Side-chain swaps in a minibinder for a pyridoxamine 5'-phosphate oxidase domain protein

The surface that the binder covers is a patchwork of loops, helices and short stretches of strand. It belongs to the target, a pyridoxamine 5'-phosphate oxidase N-terminal domain-containing protein from Eubacteriales. All structures and binding changes described here are computed, not measured.

Target sequence: MVLISQEMKEMVTQNQCFIATVDSNGVPSVAPKGSTTVLDDNTIAFAEIVGKKTYNNIQNNHNVAVVVADRNSLAGYRFCGNAELVTSGPVYDLFCENLHRLRLPDPLAVVKINVKEIYDMSIKNPGGKIA

Starting sequence of the 72-residue minibinder: SKEKEIKERAKKAIKEALSDYDEEEMFVVDVVFSNLNIRDPDKIEELLKPFWNYNFVRIFMKALRKVVGEDQ

A model of the two together, with the target as the first chain:
Amino acid sequence: MVLISQEMKEMVTQNQCFIATVDSNGVPSVAPKGSTTVLDDNTIAFAEIVGKKTYNNIQNNHNVAVVVADRNSLAGYRFCGNAELVTSGPVYDLFCENLHRLRLPDPLAVVKINVKEIYDMSIKNPGGKIA
Amino acid sequence: SKEKEIKERAKKAIKEALSDYDEEEMFVVDVVFSNLNIRDPDKIEELLKPFWNYNFVRIFMKALRKVVGEDQ
Repeated sequence: MVLISQEMKEMVTQNQCFIATVDSNGVPSVAPKGSTTVLDDNTIAFAEIVGKKTYNNIQNNHNVAVVVADRNSLAGYRFCGNAELVTSGPVYDLFCENLHRLRLPDPLAVVKINVKEIYDMSIKNPGGKIA
Repeated sequence: SKEKEIKERAKKAIKEALSDYDEEEMFVVDVVFSNLNIRDPDKIEELLKPFWNYNFVRIFMKALRKVVGEDQ
């Protein structure tokens, strides 16, 4: 239903992505994740190698948001969806292979976000739902 | 050793430049400096680019190249 456009994919690739999660008490956390990538037309993923606050929050509440913005274009997006902690299978194996190239260990999990809604964060349509 | 000192200076500089990132990314820095040749920054960049986004890679490599270039 929701489609991540090429422009959105480029923004995620080129800019710092912030991941919003919530703990069991409703306390929010926002953390930048450098491994954030678009896997397909409706999926964003990143690795949790050590697994701290973000990982723990997702275990208890699967609702997440990803925000990215580009200061030069004054554009940005908010991706809202549900996180899944993946520990096996093709997506997990791909992340393990990439981490092994840097001599990093297998991650505790790959966080796979099934994007349900996308919002425009640009000054032209701030907070407007795109899909 | 002198190579160990250069590695520690580079590691410190990169972690300071990436201070907005959390402990996952700091662990990545530690592993790179334990296992990869910091005298070959082009190879390190090649290994980072397919997986890490441009912002992370750009900041990482700018700090690394500065330290390595100073120690010619």

Each trial makes one or more swaps in the binder and ranks the variant against the parent sequence, meaning the best design so far. The starting design cannot be placed reliably on the target, so its contacts are unknown.

Q: Trial 1 is Phe56Tyr, which adds a hydroxyl to a ring in the binder's fourth helix. Does it help or hurt predicted binding?

A: It hurts, and Phe56 stays. The variant has no dependable placement either, so contacts cannot explain why the more polar ring fares worse.

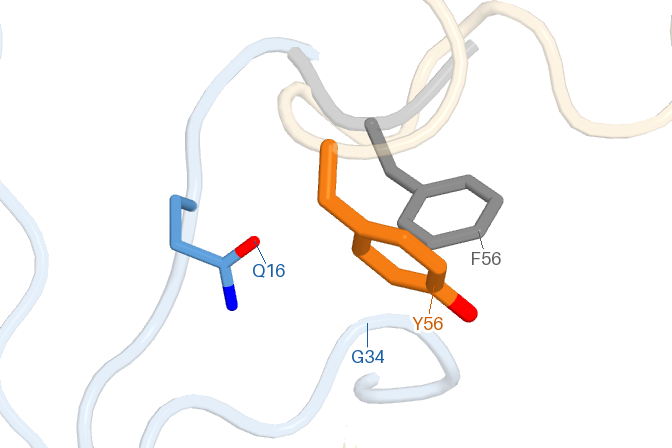
Phe56Tyr with target Gln16 and Gly34, showing the old side chain in gray, the new one in orange and target residues in blue. Dashes in these pictures mark polar contacts in a single prediction; the text goes by what most predictions agree on, which may be fewer bonds.

Q: Trial 2, Glu25Arg/Phe27Leu, reverses a charge and removes an aromatic ring in the binder's second helix. Should we expect it to bind worse than the parent sequence?

A: Yes, it is predicted to bind worse, and both swaps are dropped. The binding geometry remains uncertain, and this trial alone cannot divide the blame.

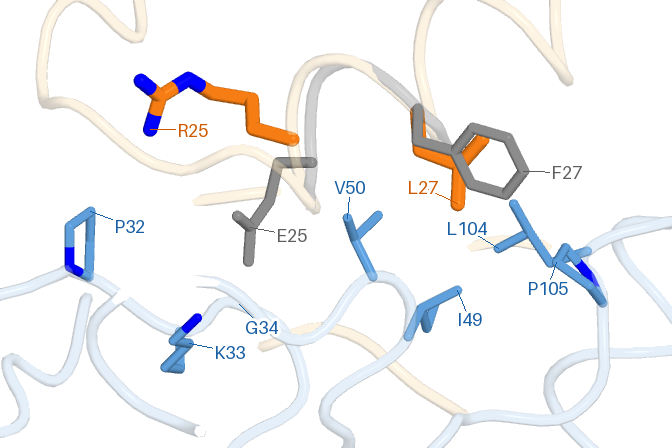
Glu25Arg/Phe27Leu with target residues including Lys33, Gly34, Ile49, Val50 and Leu104.

Q: Trial 3, Asp22Met, replaces a short acidic side chain in a binder loop with a longer, nonpolar one. Is it a predicted improvement?

A: No, it is a step backward, and Asp22 stays. Either the lost charge or the added length could matter, but there is no trustworthy complex to inspect.

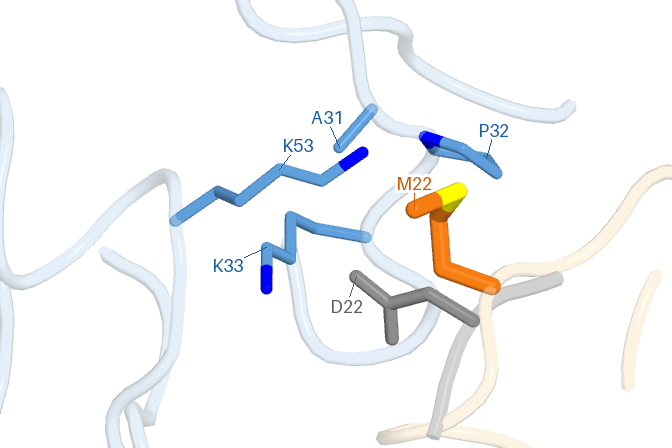
Asp22Met with target Ala31, Pro32, Lys33 and Lys53.

Q: Trial 4, Tyr21Ser, trades a large ring for a small polar group in the same loop. Does it tighten or loosen the modelled complex?

A: It loosens the modelled complex, so Tyr21 is kept. Serine offers much less surface to bury, a plausible cause, although the variant's contacts are unresolved.

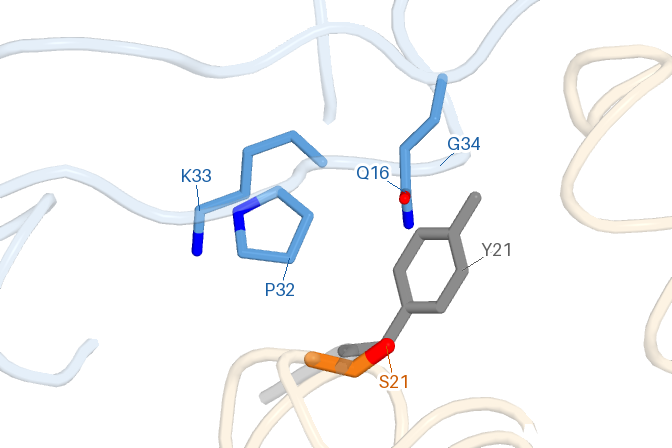
Tyr21Ser with target Gln16, Pro32, Lys33 and Gly34.

Q: Trial 5, Asp22Asn, turns that loop's acid into a neutral amide of similar size. Does it show enhanced predicted affinity?

A: No, predicted affinity is diminished, and the swap is dropped. Placement is still uncertain, but since methionine and asparagine both lose to aspartate, the negative charge may be what counts.

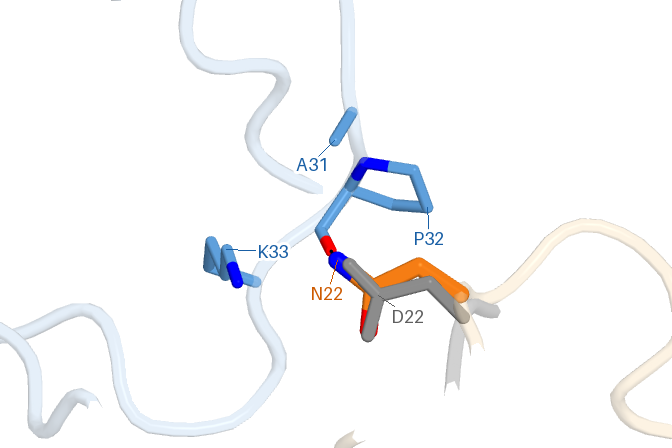
Asp22Asn with target Ala31, Pro32 and Lys33.

Q: Trial 6 makes the second-helix swap Glu25Arg on its own. Is the result expected to be a weaker binder?

A: Yes, it is predicted to be weaker, and Glu25 stays. No reliable contacts explain this. The charge reversal may account for the loss in trial 2, which leaves the effect of Phe27Leu unknown.

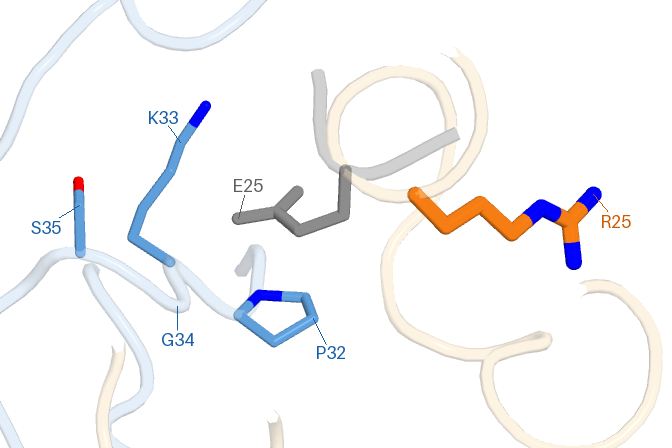
Glu25Arg with target Pro32, Lys33, Gly34 and Ser35.

Q: Trial 7, Val32Pro, puts a cyclic residue in place of a branched one farther along the second helix. Does it help or hurt predicted binding?

A: It hurts, and Val32 remains. The variant finds no convincing position on the target. Proline lacks the backbone NH that helical hydrogen bonding needs, so it may distort the binder itself.

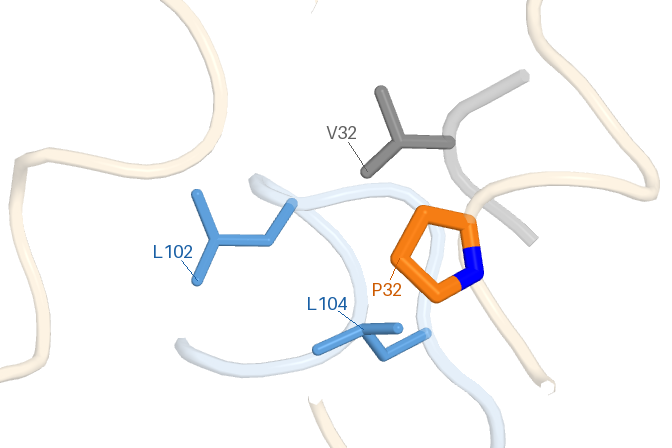
Val32Pro with target Leu102 and Leu104.

Q: Trial 8, Glu25Arg/Val28Trp, pairs the charge reversal with a large ring one helical turn away. Should we expect it to bind worse than the parent sequence?

A: Yes, predicted binding is worse, and neither swap is kept. Contacts again offer no explanation. Tryptophan fails to rescue the arginine variant, but its own effect is not isolated.

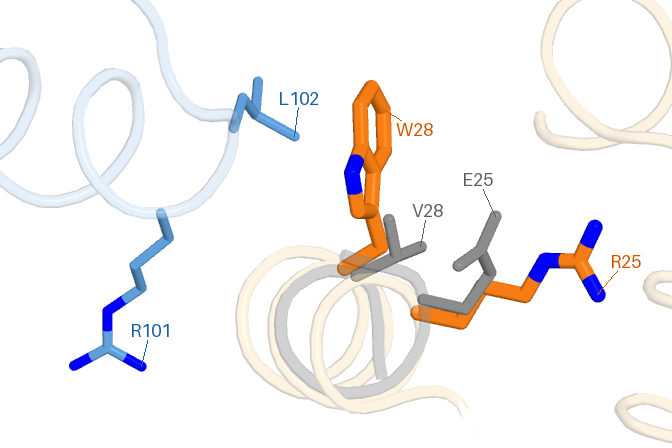
Glu25Arg/Val28Trp with target Arg101 and Leu102, the old binder laid onto the new pose.

Q: Trial 9, Glu24Asn, puts a shorter, neutral side chain near the start of the second helix. Is it a predicted improvement?

A: Yes, it is an improvement, and this variant becomes the parent sequence. The binder now takes a well-defined position. Its Asn24 rests against target Glu48 and Ile49, hydrogen bonding to Glu48 and to the backbone of target Ile49 and Val50. An amide can both donate and accept hydrogen bonds, whereas glutamate here would probably be repelled by target Glu48.

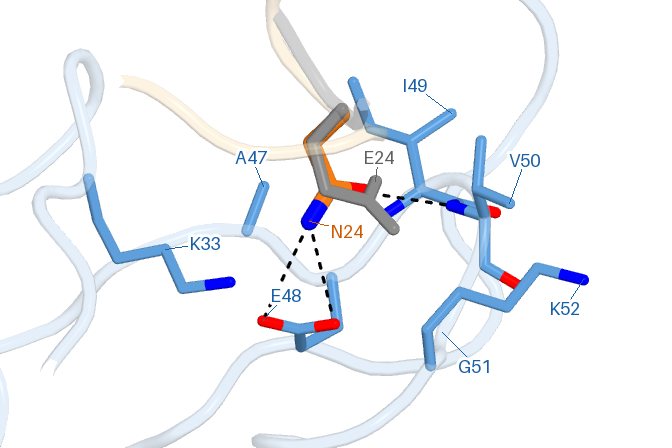
Glu24Asn with target residues including Ala47, Glu48, Ile49 and Val50.

Q: Trial 10 is Trp52Phe, in the loop before the binder's fourth helix. The tryptophan lies against target Gly34, Ser35, Leu99 and Leu102. Does the swap tighten or loosen the modelled complex?

A: It tightens the modelled complex and is carried forward. Phe52 keeps target Gly34 and Ser35 but lets go of the leucines, while binder Asn53 gains a hydrogen bond to the backbone of target Val12. The smaller ring may let the loop settle more closely.

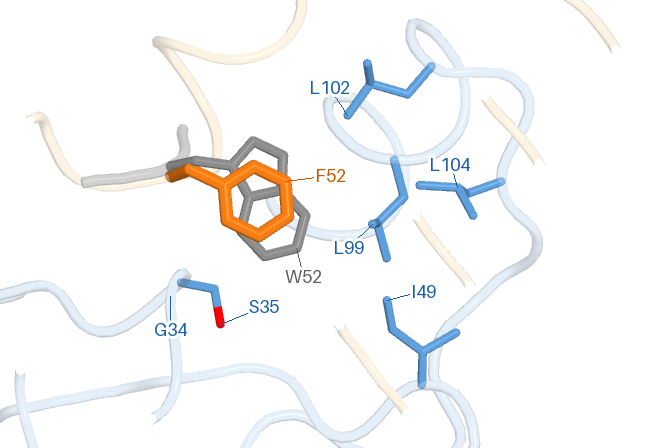
Trp52Phe with target Gly34, Ser35, Ile49, Leu99, Leu102 and Leu104.

Q: Trial 11 is Val32Lys, at a second-helix position where valine only grazes target Leu102. Does it show enhanced predicted affinity?

A: No, predicted affinity is greatly diminished, and Val32 stays. The binder loses its defined placement. A positive charge may be unwelcome beside the nonpolar target Leu102, which is flanked by Arg101 and Arg103. A light contact does not mean that a position accepts anything.

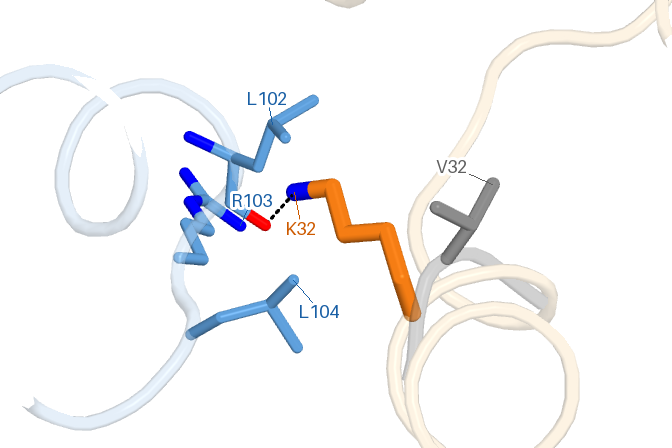
Val32Lys with target Leu102, Arg103 and Leu104.

Q: Trial 12 is Asp22Ala. In the parent sequence, this loop aspartate forms a salt bridge with target Lys33 but also sits near the like-charged target Glu48. Is the variant expected to be a weaker binder?

A: Yes, it is predicted to be far weaker, and Asp22 is retained. The variant no longer docks convincingly. Alanine, methionine and asparagine all lack the negative charge and all lose, suggesting that the salt bridge outweighs the nearby repulsion.

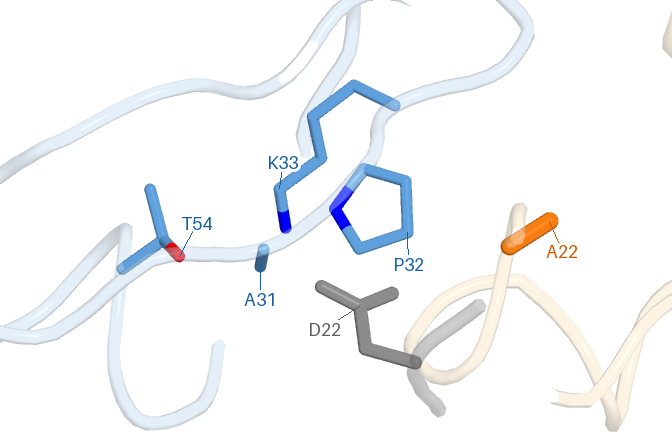
Asp22Ala laid onto the earlier design's pose, with target Ala31, Pro32, Lys33 and Thr54.

Q: Trial 13 is Phe51Val/Tyr54Asn. Binder Phe51, in a loop, touches target Ser35, Ala47, Phe95, Asn98 and Leu99. Binder Tyr54, in the fourth helix, meets target Thr13 and Gln14 and shares a backbone-to-backbone hydrogen bond with Thr13. Does the pair help or hurt predicted binding?

A: It helps greatly, and both swaps enter the parent sequence. Val51 touches only target Asn98 and Leu99, while Asn54 preserves the tyrosine's contacts. Elsewhere, binder Asn24 gains a hydrogen bond to the backbone of target Ala47, binder Leu36 reaches target Leu102, and binder Pro50 meets target Asn98. Binder Asp22 and Glu23 no longer sit close to target Glu48, although Glu23 gives up a hydrogen bond to the backbone of target Lys52. Less bulk may let the binder reseat with less repulsion, but neither swap can be credited alone.

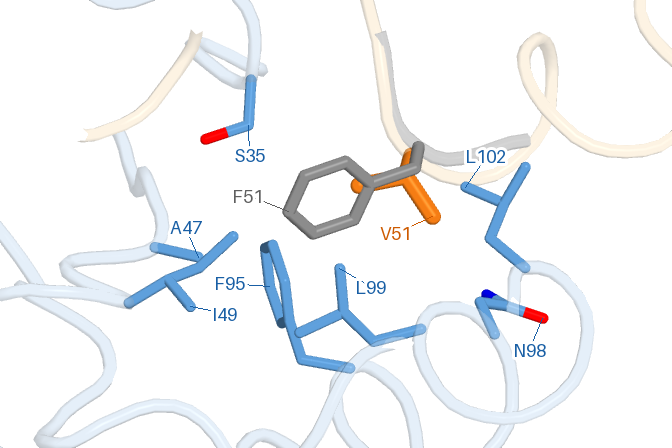
Phe51Val with target residues including Ser35, Ala47, Phe95, Asn98 and Leu99.

Q: Trial 14, Phe56Glu, puts an acid in place of the fourth-helix ring that rests on target Gly34. Should we expect it to bind worse than the parent sequence?

A: Yes, predicted binding is far worse, and Phe56 stays. The complex becomes too uncertain to assign contacts. Glycine leaves its backbone accessible to a flat ring, and burying a charge there would probably be costly. The earlier loss with tyrosine also fits a preference for a nonpolar side chain.

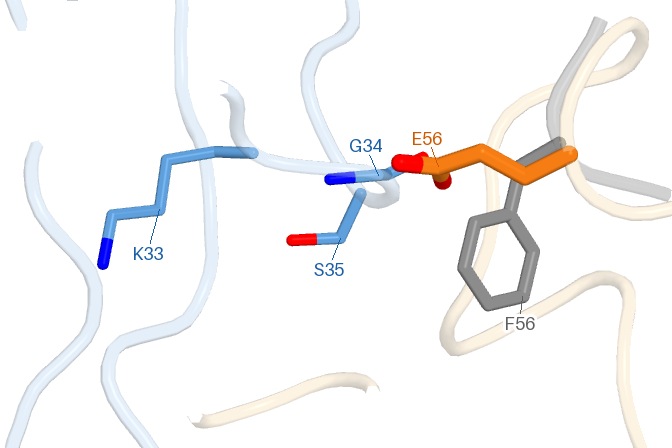
Phe56Glu laid onto the earlier design's pose, with target Lys33, Gly34 and Ser35.

Q: Trial 15, Phe33Val, shrinks a residue in the binder's second helix that makes no consistent contact with the target. Is it a predicted improvement?

A: Yes, it is an improvement, and the swap is carried forward. Val33 has no lasting target contact either, but binder Val32 now sits firmly against target Leu102, and binder Val51 reaches target Phe95. The effect is probably indirect, through altered packing within the binder.

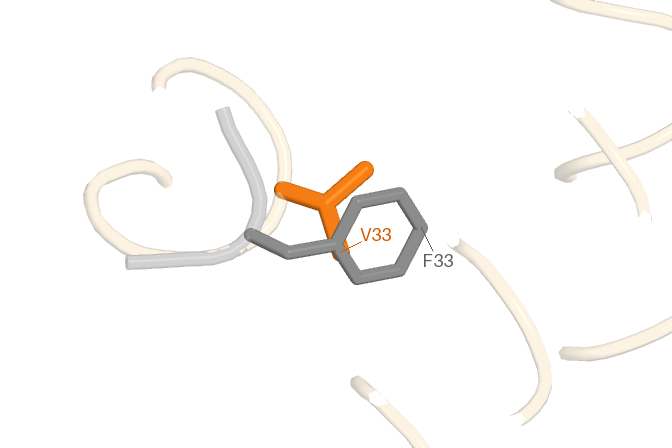
Phe33Val, with no target residue close enough to be drawn.

Q: Trial 16 is Val32Met/Phe52Met. Binder Val32 leans on target Leu102 from the second helix, and the loop residue Phe52 now touches target Gly34, Ser35 and Leu102. Does the pair tighten or loosen the modelled complex?

A: It loosens the modelled complex, and both swaps are dropped. Met32 still touches target Leu102, but Met52 keeps only target Gly34 and Ser35. Binder Leu48, Pro50 and Val51 lose their respective contacts with target Leu102, Asn98 and Phe95. In exchange, binder Val51 meets target Leu102 and binder Arg58 hydrogen bonds to target Gln14. Flexible methionines may support this packing less well, though their separate effects are unknown.

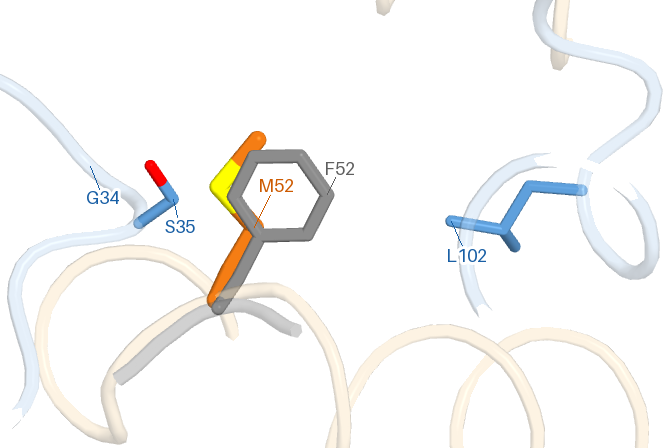
Phe52Met with target Gly34, Ser35 and Leu102.

The best design overall comes from trial 15 and carries Glu24Asn/Phe33Val/Phe51Val/Trp52Phe/Tyr54Asn. It is predicted to bind far better than the start, with a confidently modelled interface.

Its sequence: SKEKEIKERAKKAIKEALSDYDENEMFVVDVVVSNLNIRDPDKIEELLKPVFNNNFVRIFMKALRKVVGEDQ

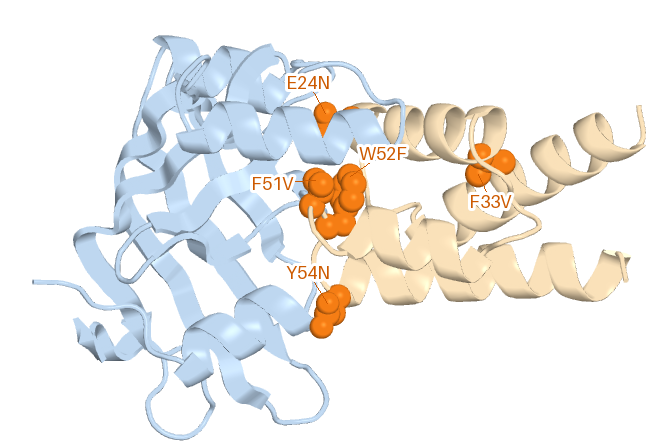
The whole final complex, with the target pale blue, the binder pale orange and side chains that differ from the start as orange spheres.

Against this target, the predictions favor an acid at binder position 22 to pair with target Lys33, and a small neutral amide at 24 to bond with the backbone of target Ile49 and Val50. They also favor keeping binder Glu25, which hydrogen bonds to the backbone of target Gly34. Aromatic rings suit the surface around that glycine, which binder Tyr21, Phe52 and Phe56 all cover, with phenylalanine preferred to tryptophan at 52.

The target's stretch from Phe95 to Pro105 is met mostly by nonpolar side chains. Binder Phe27, Val28 and Val31 cover target Leu104, binder Val32, Leu36, Leu47 and Leu48 gather around target Leu102, and binder Val51 meets target Phe95 and Leu99. Binder Asn53, Asn54, Asn55 and Arg58 add hydrogen bonds to the target backbone from Val12 to Asn15. The predictions favor smaller residues at binder position 33 and, as a pair, at 51 and 54.

In the binder, the predictions argue against neutralizing position 22, reversing the charge at 25, placing glutamate at 24, cutting 21 down to serine, adding polarity at 56, putting proline or lysine at 32, or using methionine at both 32 and 52.